# Nanobody variants against an Acidovorax TrfB domain protein

The target was the TrfB transcriptional repressor protein domain-containing protein from Acidovorax.

Target sequence: MTQGEFVPVSIPEFEALQHLLQRTLSADRIAAARMVMVDGNSYQEAADKFAVTRQAVWKTVQRMRETLQVYKEACVIEEAAIERTLPRGWRRATITAPAAIVERSLAEAQAAHQARLHQVAEAGAALLATSSLRRRSTDWQ

Starting nanobody, numbered sequentially rather than by an antibody scheme: QLQLVESGGGLVQAGGSMRLSCAASRNLDWIPMGWHRQAPGKQRELVAKIEYFGLDYADSVKGRFTISRDNTKNTVYLQMNSLKVEDTAVYYCAAYFIITNGNYWGQGTQVTVSS

The predicted pose of the binder on its target:
């Protein structure tokens, strides 16, 4: 999508918004907002169908748009925090691909994880061996 | 950490064209984004903004500049046509957040238009 004057909300995104807001918005307002945000109908068309004012539809759409933006921003903030905890040279990503490609990628990621766990265990064992030798040497006093 | 990295700037003759890119380190599909510019001795000014309901352009660039985004690449573009010497500035990419009540900025890319 290279032009962004209007981007329809996906059905899964709208369903999530509905769950977030259904306790504060009437079913008719939510249905009217769906006509605008998912189906691309005008505010007036939605208002006519559900016997609400055009202004009421507009306000509902604004509320849902702002809720979606806040949700997406919170996801970005959470992902950034997770990235700060990753080991040097590690990245986290989400992919959509044929299942065989996803399964192969996950297997490669798991192998790297296991190799890192082995390296950490070997470093820890070496440190303990060094510490034990140094402590035994000082015990002769 | 969210990072915005601008590229595509450089030297161009007046009347020419140039495309700036702003790569985001993560998906910003529903978050408003834009381009600002700062000429020497002047305040930073909005050039173009893309958000849920549409686009906004500074009067001085309307008809010459086009903002767009490619969400599959997490990238926002500024196509600049019919460039003028007064378009010379450092161009900054921005993402506008509600939660933090603040903006994230790139480091900027220099655009120089020679007569």
């Amino acid at each position: 999508m290279t032009q962004g004057e209007f981007v329809p909300v996906s059905i899964p995104e709208f369903e999530a918004l509905q769950h977030l807001l259904q306790r504060t918005l009437s079913a008719d307002r939510i249905a009217a907002a769906r006509m605008v945000m998912v189906d691309g109908n005008s505010y007036q068309e939605a208002a006519d169908k559900f016997a609400v004012t055009r202004q009421a539809v507009w306000k509902t759409v604004q509320r849902m748009r702002e809720t979606l933006q806040v949700y997406k921003e919170a996801c970005v903030i959470e992902e950034a925090a997770i990235e700060r905890t990753l080991p040097r040279g590690w990245r986290r990503a989400t992919i959509t691909a044929p299942a065989a490609i996803v399964e192969r990628s996950l297997a490669e990621a798991q192998a790297a994880h296991q190799a890192r766990l082995h390296q950490v265990a070997e470093a820890g064992a070496a440190l303990l061996a060094t510490s034990s030798l140094r402590r035994r040497s000082t015990d002769w006093q | 950490q969210l990072q915005l990295v601008e590229s595509g700037g450089g030297l161009v003759q007046a009347g020419g064209s140039m495309r700036l890119s702003c790569a985001a380190s993560r998906n910003l599909d529903w978050i408003p984004m834009g381009w600002h510019r700062q000429a020497p001795g002047k305040q930073r000014e909005l050039v173009a903004k893309i958000e849920y309901f549409g686009l906004d352009y500074a009067d001085s660039v309307k008809g010459r500049f086009t903002i767009s985004r490619d969400n599959t690449k997490n990238t926002v573009y500024l196509q600049m046509n019919s460039l003028k010497v007064e378009d010379t500035a450092v161009y900054y990419c921005a993402a506008y957040f509600i939660i933090t009540n603040g903006n994230y900025w790139g480091q900027g890319t220099q655009v120089t238009v020679s007569s």

Every structure, gain, loss and tie described here was computed, not measured.

## CDR3 and the helix around target Glu73

The first variant carried I98S in the binder's CDR3, where Ile98 lay against target Gln69 and Val70 and made a backbone hydrogen bond to Glu73. It was a poorer predicted binder than the starting design, which remained the parent, the best design so far. No reliable pose emerged, but serine was probably too small and polar to cover that patch of helix.

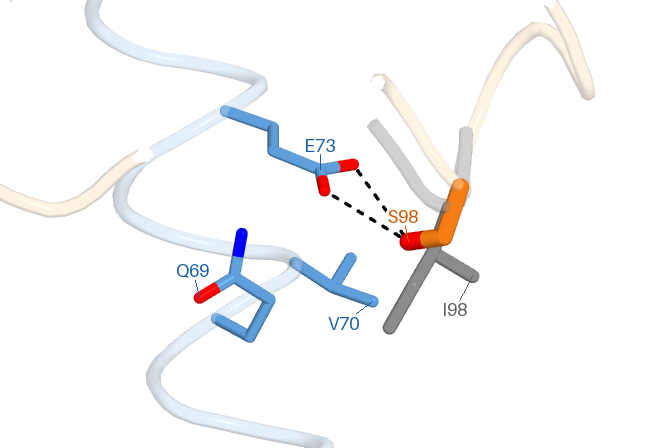
Close-up of I98S, with the old side chain in gray, the new one in orange, and target Gln69, Val70 and Glu73 in blue. Each close-up shows one of several predicted models, with close polar atoms joined by dashes; the description keeps to bonds found in a majority of the models.

F97V replaced the neighboring Phe97, whose ring rested on target Glu73 and Val76. This too gave a poorer predicted binder. The variant could not be placed with confidence; a short, branched valine may have lacked the reach and breadth of the phenyl ring.

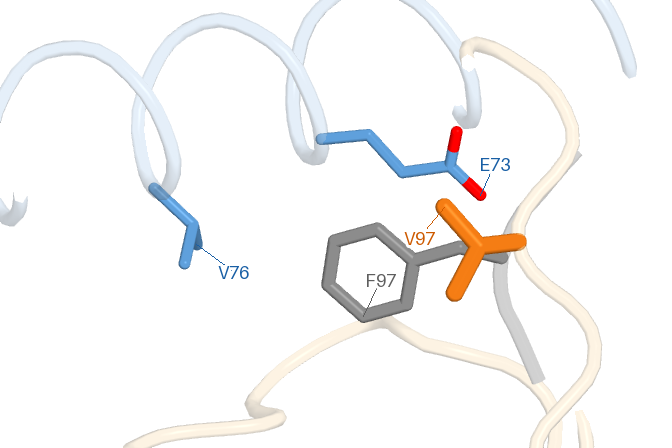
F97V is shown with target Glu73 and Val76.

I98Y put an aromatic ring in place of the isoleucine that touched target Gln69 and Val70. The variant was a poorer predicted binder than the parent. Its binding geometry was uncertain, but taken with serine, the result suggested that the site suited a medium-sized aliphatic group.

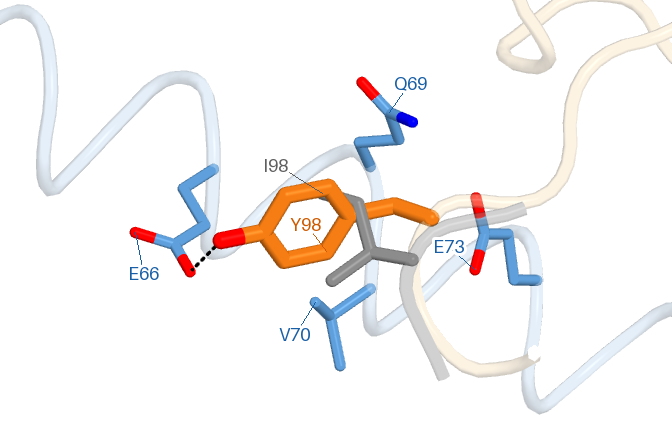
I98Y appears beside target Glu66, Gln69, Val70 and Glu73.

In I99N, asparagine replaced an isoleucine that contacted target Val70, Glu73, Ala74 and Ile77 and hydrogen-bonded to Glu73 through its backbone. A poorer predicted binder resulted, with no dependable pose. Although similar in size to isoleucine, asparagine would probably have shed water without finding good partners on this largely nonpolar surface.

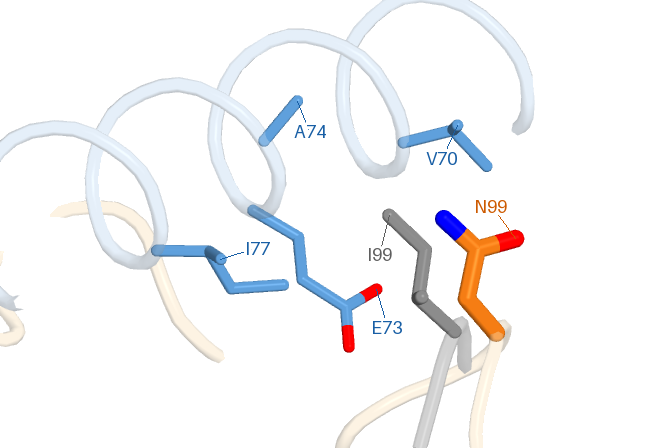
I99N is drawn with target Val70, Glu73, Ala74 and Ile77.

## Hydrophobic contacts of CDR1 and CDR3

W30Y altered CDR1, where Trp30 sat among target Val7, Val9, Glu13, Leu68 and Lys72 and donated a hydrogen bond to Glu13. The variant was about as good a predicted binder as the parent, which was kept. Tyr30 touched only target Lys72, while binder Tyr52 lost target Arg65 and binder Phe53 lost target Val61. The contacts did not explain why these losses cost so little.

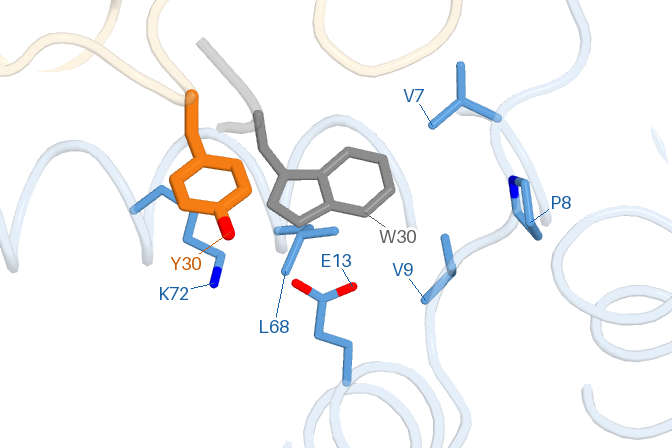
W30Y is shown among target Val7, Pro8, Val9, Glu13, Leu68 and Lys72.

I98H exchanged the CDR3 isoleucine over target Gln69 and Val70 for histidine. It made the nanobody a poorer predicted binder and left its placement unresolved. Serine, tyrosine and histidine differ widely in size, but all bring a polar group, so the loss of a purely aliphatic surface was a plausible common cause.

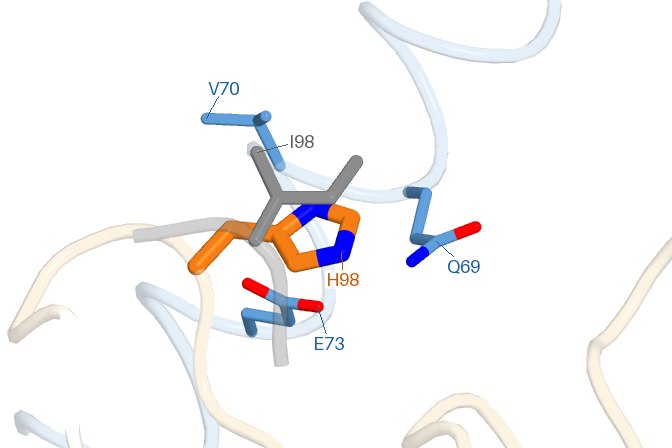
I98H appears with target Gln69, Val70 and Glu73.

## CDR2 and the flanks of CDR1

F53R changed a CDR2 phenylalanine that leaned on target Val61, Gln62 and Arg65. This variant was a better predicted binder and became the parent. Arg53 traded the ring's contacts for a hydrogen bond to target Gln62, and binder Tyr52 lost contact with target Val9. A flexible hydrogen-bond donor may have suited these partly polar surroundings better than a rigid hydrophobic ring.

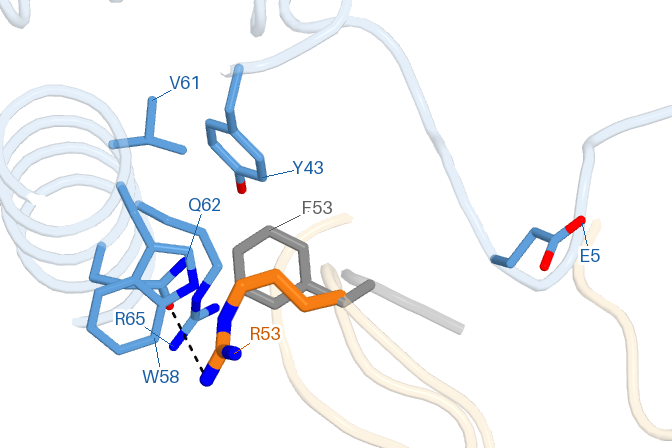
F53R is drawn with target Glu5, Tyr43, Trp58, Val61, Gln62 and Arg65.

On the new parent, I31D replaced a CDR1 isoleucine that touched target Glu73. The result was a far poorer predicted binder, for which no trustworthy pose was obtained. Aspartate would have removed a nonpolar contact and set one carboxylate near another, making charge repulsion a likely contributor.

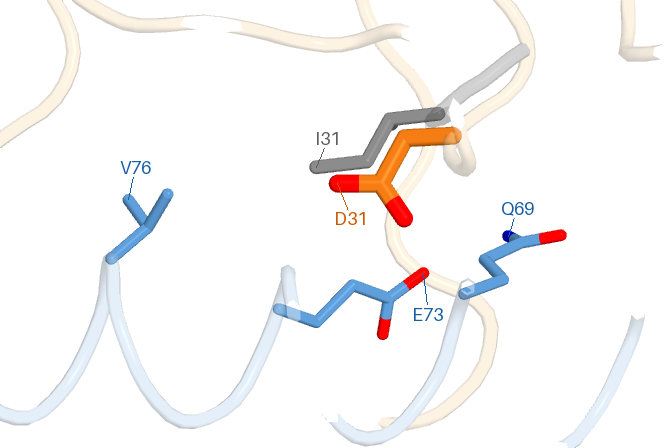
I31D is laid onto the parent's pose, with target Gln69, Glu73 and Val76.

G54Y added a side chain in CDR2, where Gly54 had only grazed target Gly4 and Glu5. It yielded a better predicted binder and was carried forward with F53R. Tyr54 lay against target Met1 and Gln3, and its neighbors gained contacts too: binder Glu51 formed a salt bridge with target Arg65, binder Arg53 met target Phe6, and binder Leu55 made a backbone-to-backbone hydrogen bond with target Thr2. The ring may have helped settle the target's N-terminal segment along the loop.

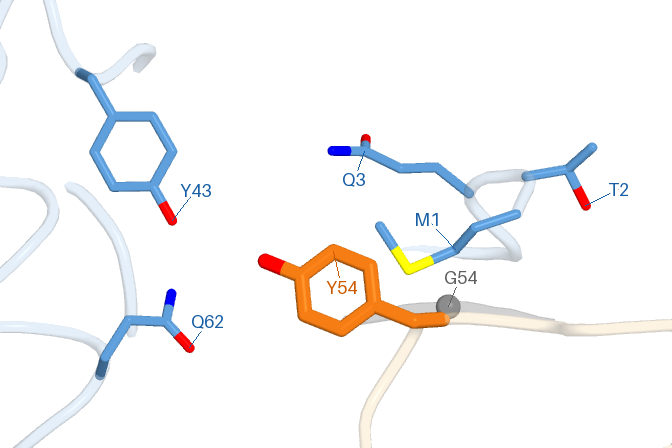
G54Y is shown with target Met1, Thr2, Gln3, Tyr43 and Gln62.

R26V removed a CDR1 arginine that contacted target Glu79 and Ala80 and formed a salt bridge with Glu83. The variant was neither a better nor a poorer predicted binder, and Arg26 stayed. Val26 touched target Val76 instead. Either this nonpolar contact offset the loss, or the salt bridge had contributed little, as is common for ion pairs exposed to water.

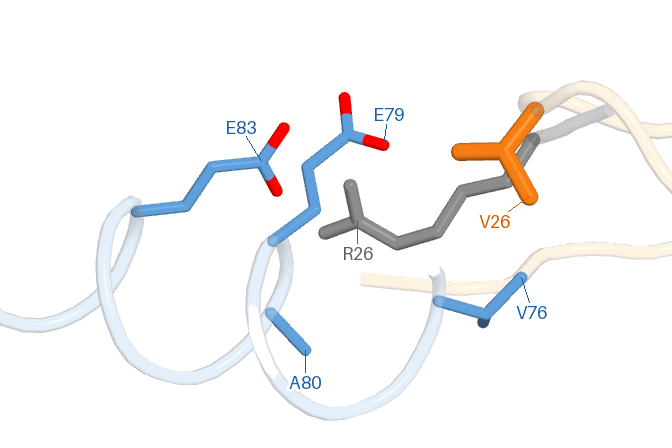
R26V appears alongside target Val76, Glu79, Ala80 and Glu83.

## Position 97 in CDR3

F97R placed a positive charge where Phe97 had covered target Glu73 and Val76. This was a much poorer predicted binder than the parent. Arg97 retained only the Glu73 contact, and the pose shifted: binder Trp30 left target Val9 and met Gln69, Glu73 and Val76, while binder Arg26 lost target Glu79 and its salt bridge to Glu83. A complementary charge apparently could not replace the ring, which may have helped hold the nanobody in register.

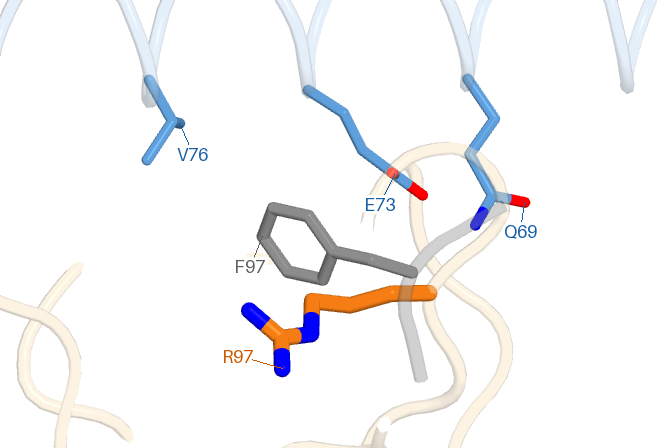
F97R is drawn with target Gln69, Glu73 and Val76.

With F97H, a smaller, polar ring replaced the phenyl group lying on target Glu73 and Val76. The nanobody again became a far poorer predicted binder, this time without a well-defined pose. Together with valine and arginine, histidine suggested that this position needed bulk and hydrophobicity at once.

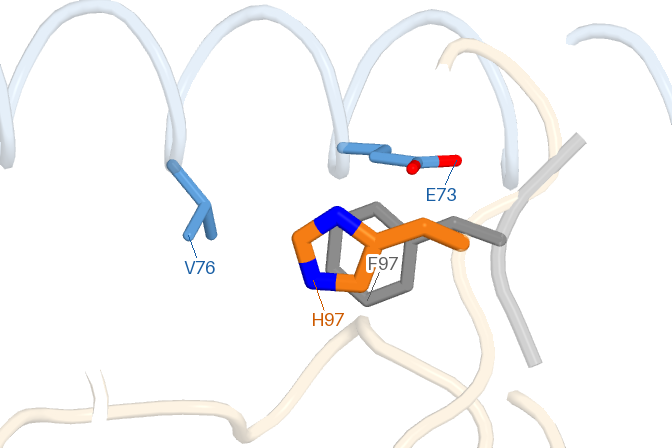
F97H is shown next to target Glu73 and Val76.

## Binder positions 30 and 52

W30V shortened Trp30, which in this parent touched target Val7, Pro8, Val9, Glu13 and Leu68 and hydrogen-bonded to Glu13. The variant was a far poorer predicted binder. Val30 reached only target Gln69 and Lys72. Binder Ile31 also lost target Lys72, binder Tyr54 lost target Met1, and the backbone hydrogen bond between binder Arg53 and target Gly4 disappeared. Valine probably filled too little of the space between the target's N-terminal segment and its helix, space that a tyrosine ring could still have partly occupied.

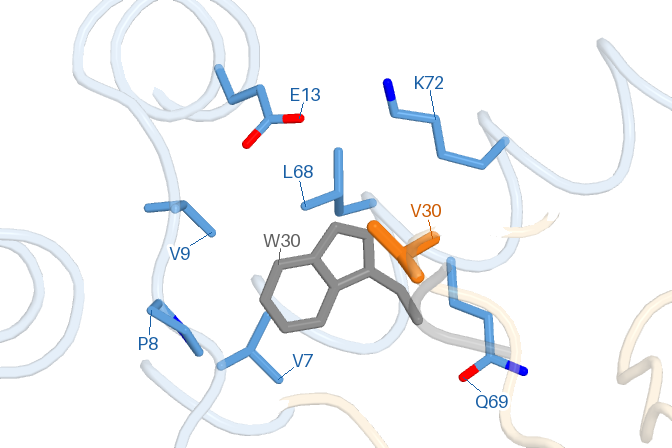
W30V appears among target Val7, Pro8, Val9, Glu13, Leu68, Gln69 and Lys72.

Y52W enlarged a CDR2 tyrosine whose only partner was target Arg65. It produced a better predicted binder, which became the parent. Trp52 kept that contact, added target Val7, Met37 and Val61, and hydrogen-bonded to the Val7 backbone. Binder Arg53 also gained a hydrogen bond to target Gln3, and binder Tyr54 came against target Arg65. The indole seemed to suit the site by reaching a nonpolar cluster while offering an NH group to the target's main chain.

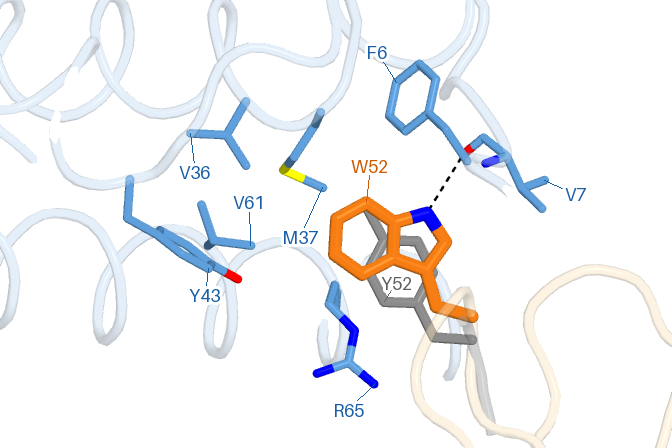
Y52W is drawn with target Phe6, Val7, Val36, Met37, Tyr43, Val61 and Arg65.

W30F substituted a phenyl ring for the indole that contacted target Val7, Val9, Glu13 and Leu68 and hydrogen-bonded to Glu13. Compared with the new parent, it was a poorer predicted binder. Phe30 kept target Val9 and Leu68 and added Lys72, but lost Val7 and Glu13, while binder Arg53 lost its hydrogen bond to target Gln3. The smaller ring and missing polar group may both have mattered. Tyrosine had been tolerated without the Glu13 bond, albeit in an earlier parent, so that bond alone was an uncertain explanation.

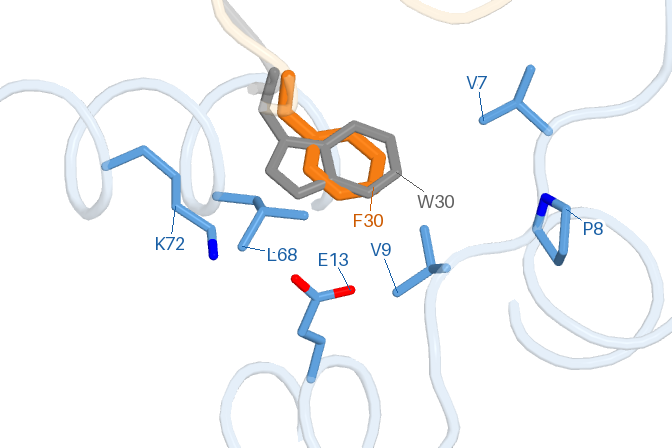
W30F is shown with target Val7, Pro8, Val9, Glu13, Leu68 and Lys72.

W30P put proline in place of the same tryptophan, which spanned target Val7, Val9, Glu13 and Leu68. A much poorer predicted binder resulted. Pro30 touched only the helix, at target Leu68, Gln69 and Lys72. Binder Arg26 gained target Val76, but binder Glu51 no longer rested against target Arg65, and binder Arg53 lost target Phe6 and its hydrogen bond to Gln3. As with valine, removing the aromatic ring appeared to loosen CDR2 as well, and proline may also have constrained the CDR1 backbone.

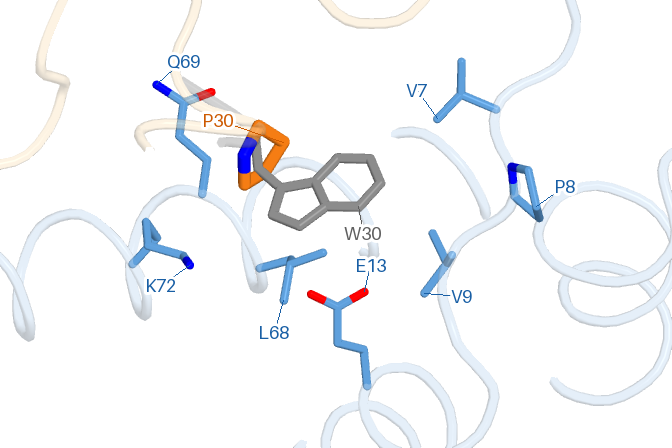
W30P appears with target Val7, Pro8, Val9, Glu13, Leu68, Gln69 and Lys72.

W52F replaced the indole that touched target Val7, Met37, Val61 and Arg65 and hydrogen-bonded to the Val7 backbone. The variant was a far poorer predicted binder, so Trp52 was retained. Phe52 contacted only target Arg65 and Leu68, and binder Arg53 again lost its hydrogen bond to target Gln3. Neither phenylalanine nor tyrosine had reproduced the indole's contacts, suggesting that its reach and its NH group mattered more than aromaticity alone.

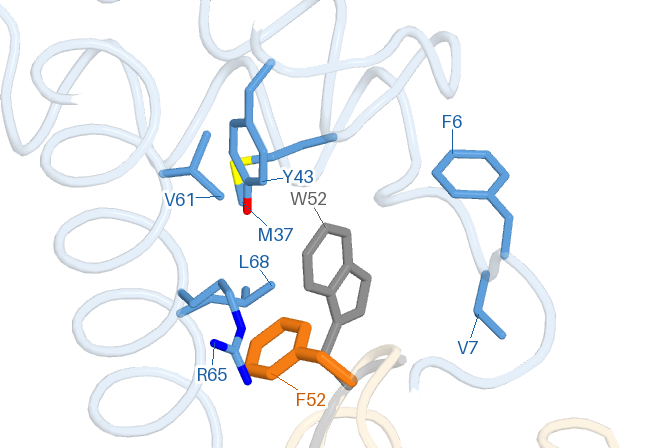
W52F is drawn with target Phe6, Val7, Met37, Tyr43, Val61, Arg65 and Leu68.

## The whole interface

The best design overall carried Y52W/F53R/G54Y, all in CDR2. It was a far better predicted binder than the starting nanobody, although its interface was modelled with only moderate confidence.

Final sequence: QLQLVESGGGLVQAGGSMRLSCAASRNLDWIPMGWHRQAPGKQRELVAKIEWRYLDYADSVKGRFTISRDNTKNTVYLQMNSLKVEDTAVYYCAAYFIITNGNYWGQGTQVTVSS

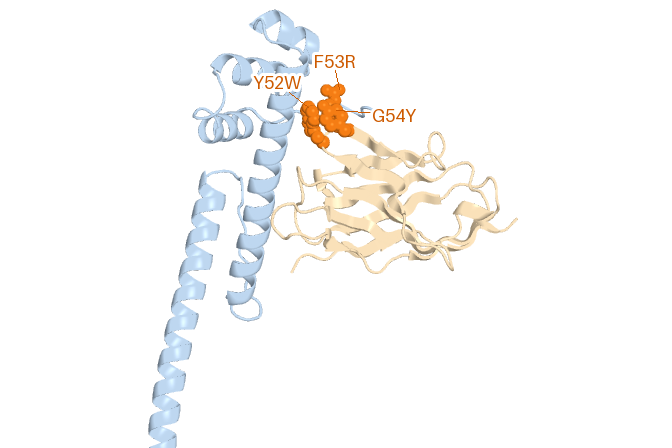
The final complex is shown with the target in pale blue, the binder in pale orange and the Y52W/F53R/G54Y side chains as orange spheres.

The predictions favored a binder that held both the target's N-terminal segment and the helix around its Glu73. In CDR2, that meant tryptophan at 52 to reach target Val7, Met37 and Val61, arginine over phenylalanine at 53, and tyrosine over glycine at 54. In the final model, binder Tyr54 also hydrogen-bonded to target Tyr43, binder Glu51 paired with target Arg65, and the backbones of binder Arg53 and Leu55 bonded to those of target Gly4 and Thr2.

Along the helix, the predictions favored the binder's hydrophobic Phe97, Ile98 and Ile99, with backbone hydrogen bonds engaging target Gln69 and Glu73. In CDR1 they favored isoleucine over aspartate at 31 and tryptophan at 30, matched only by tyrosine in the starting design. Position 26 accepted either arginine or valine.

The changes they disfavored were polar or charged side chains at binder positions 97 to 99, valine at 97, an acidic residue facing target Glu73, a single ring at 52, and phenylalanine or especially a small nonaromatic residue at 30.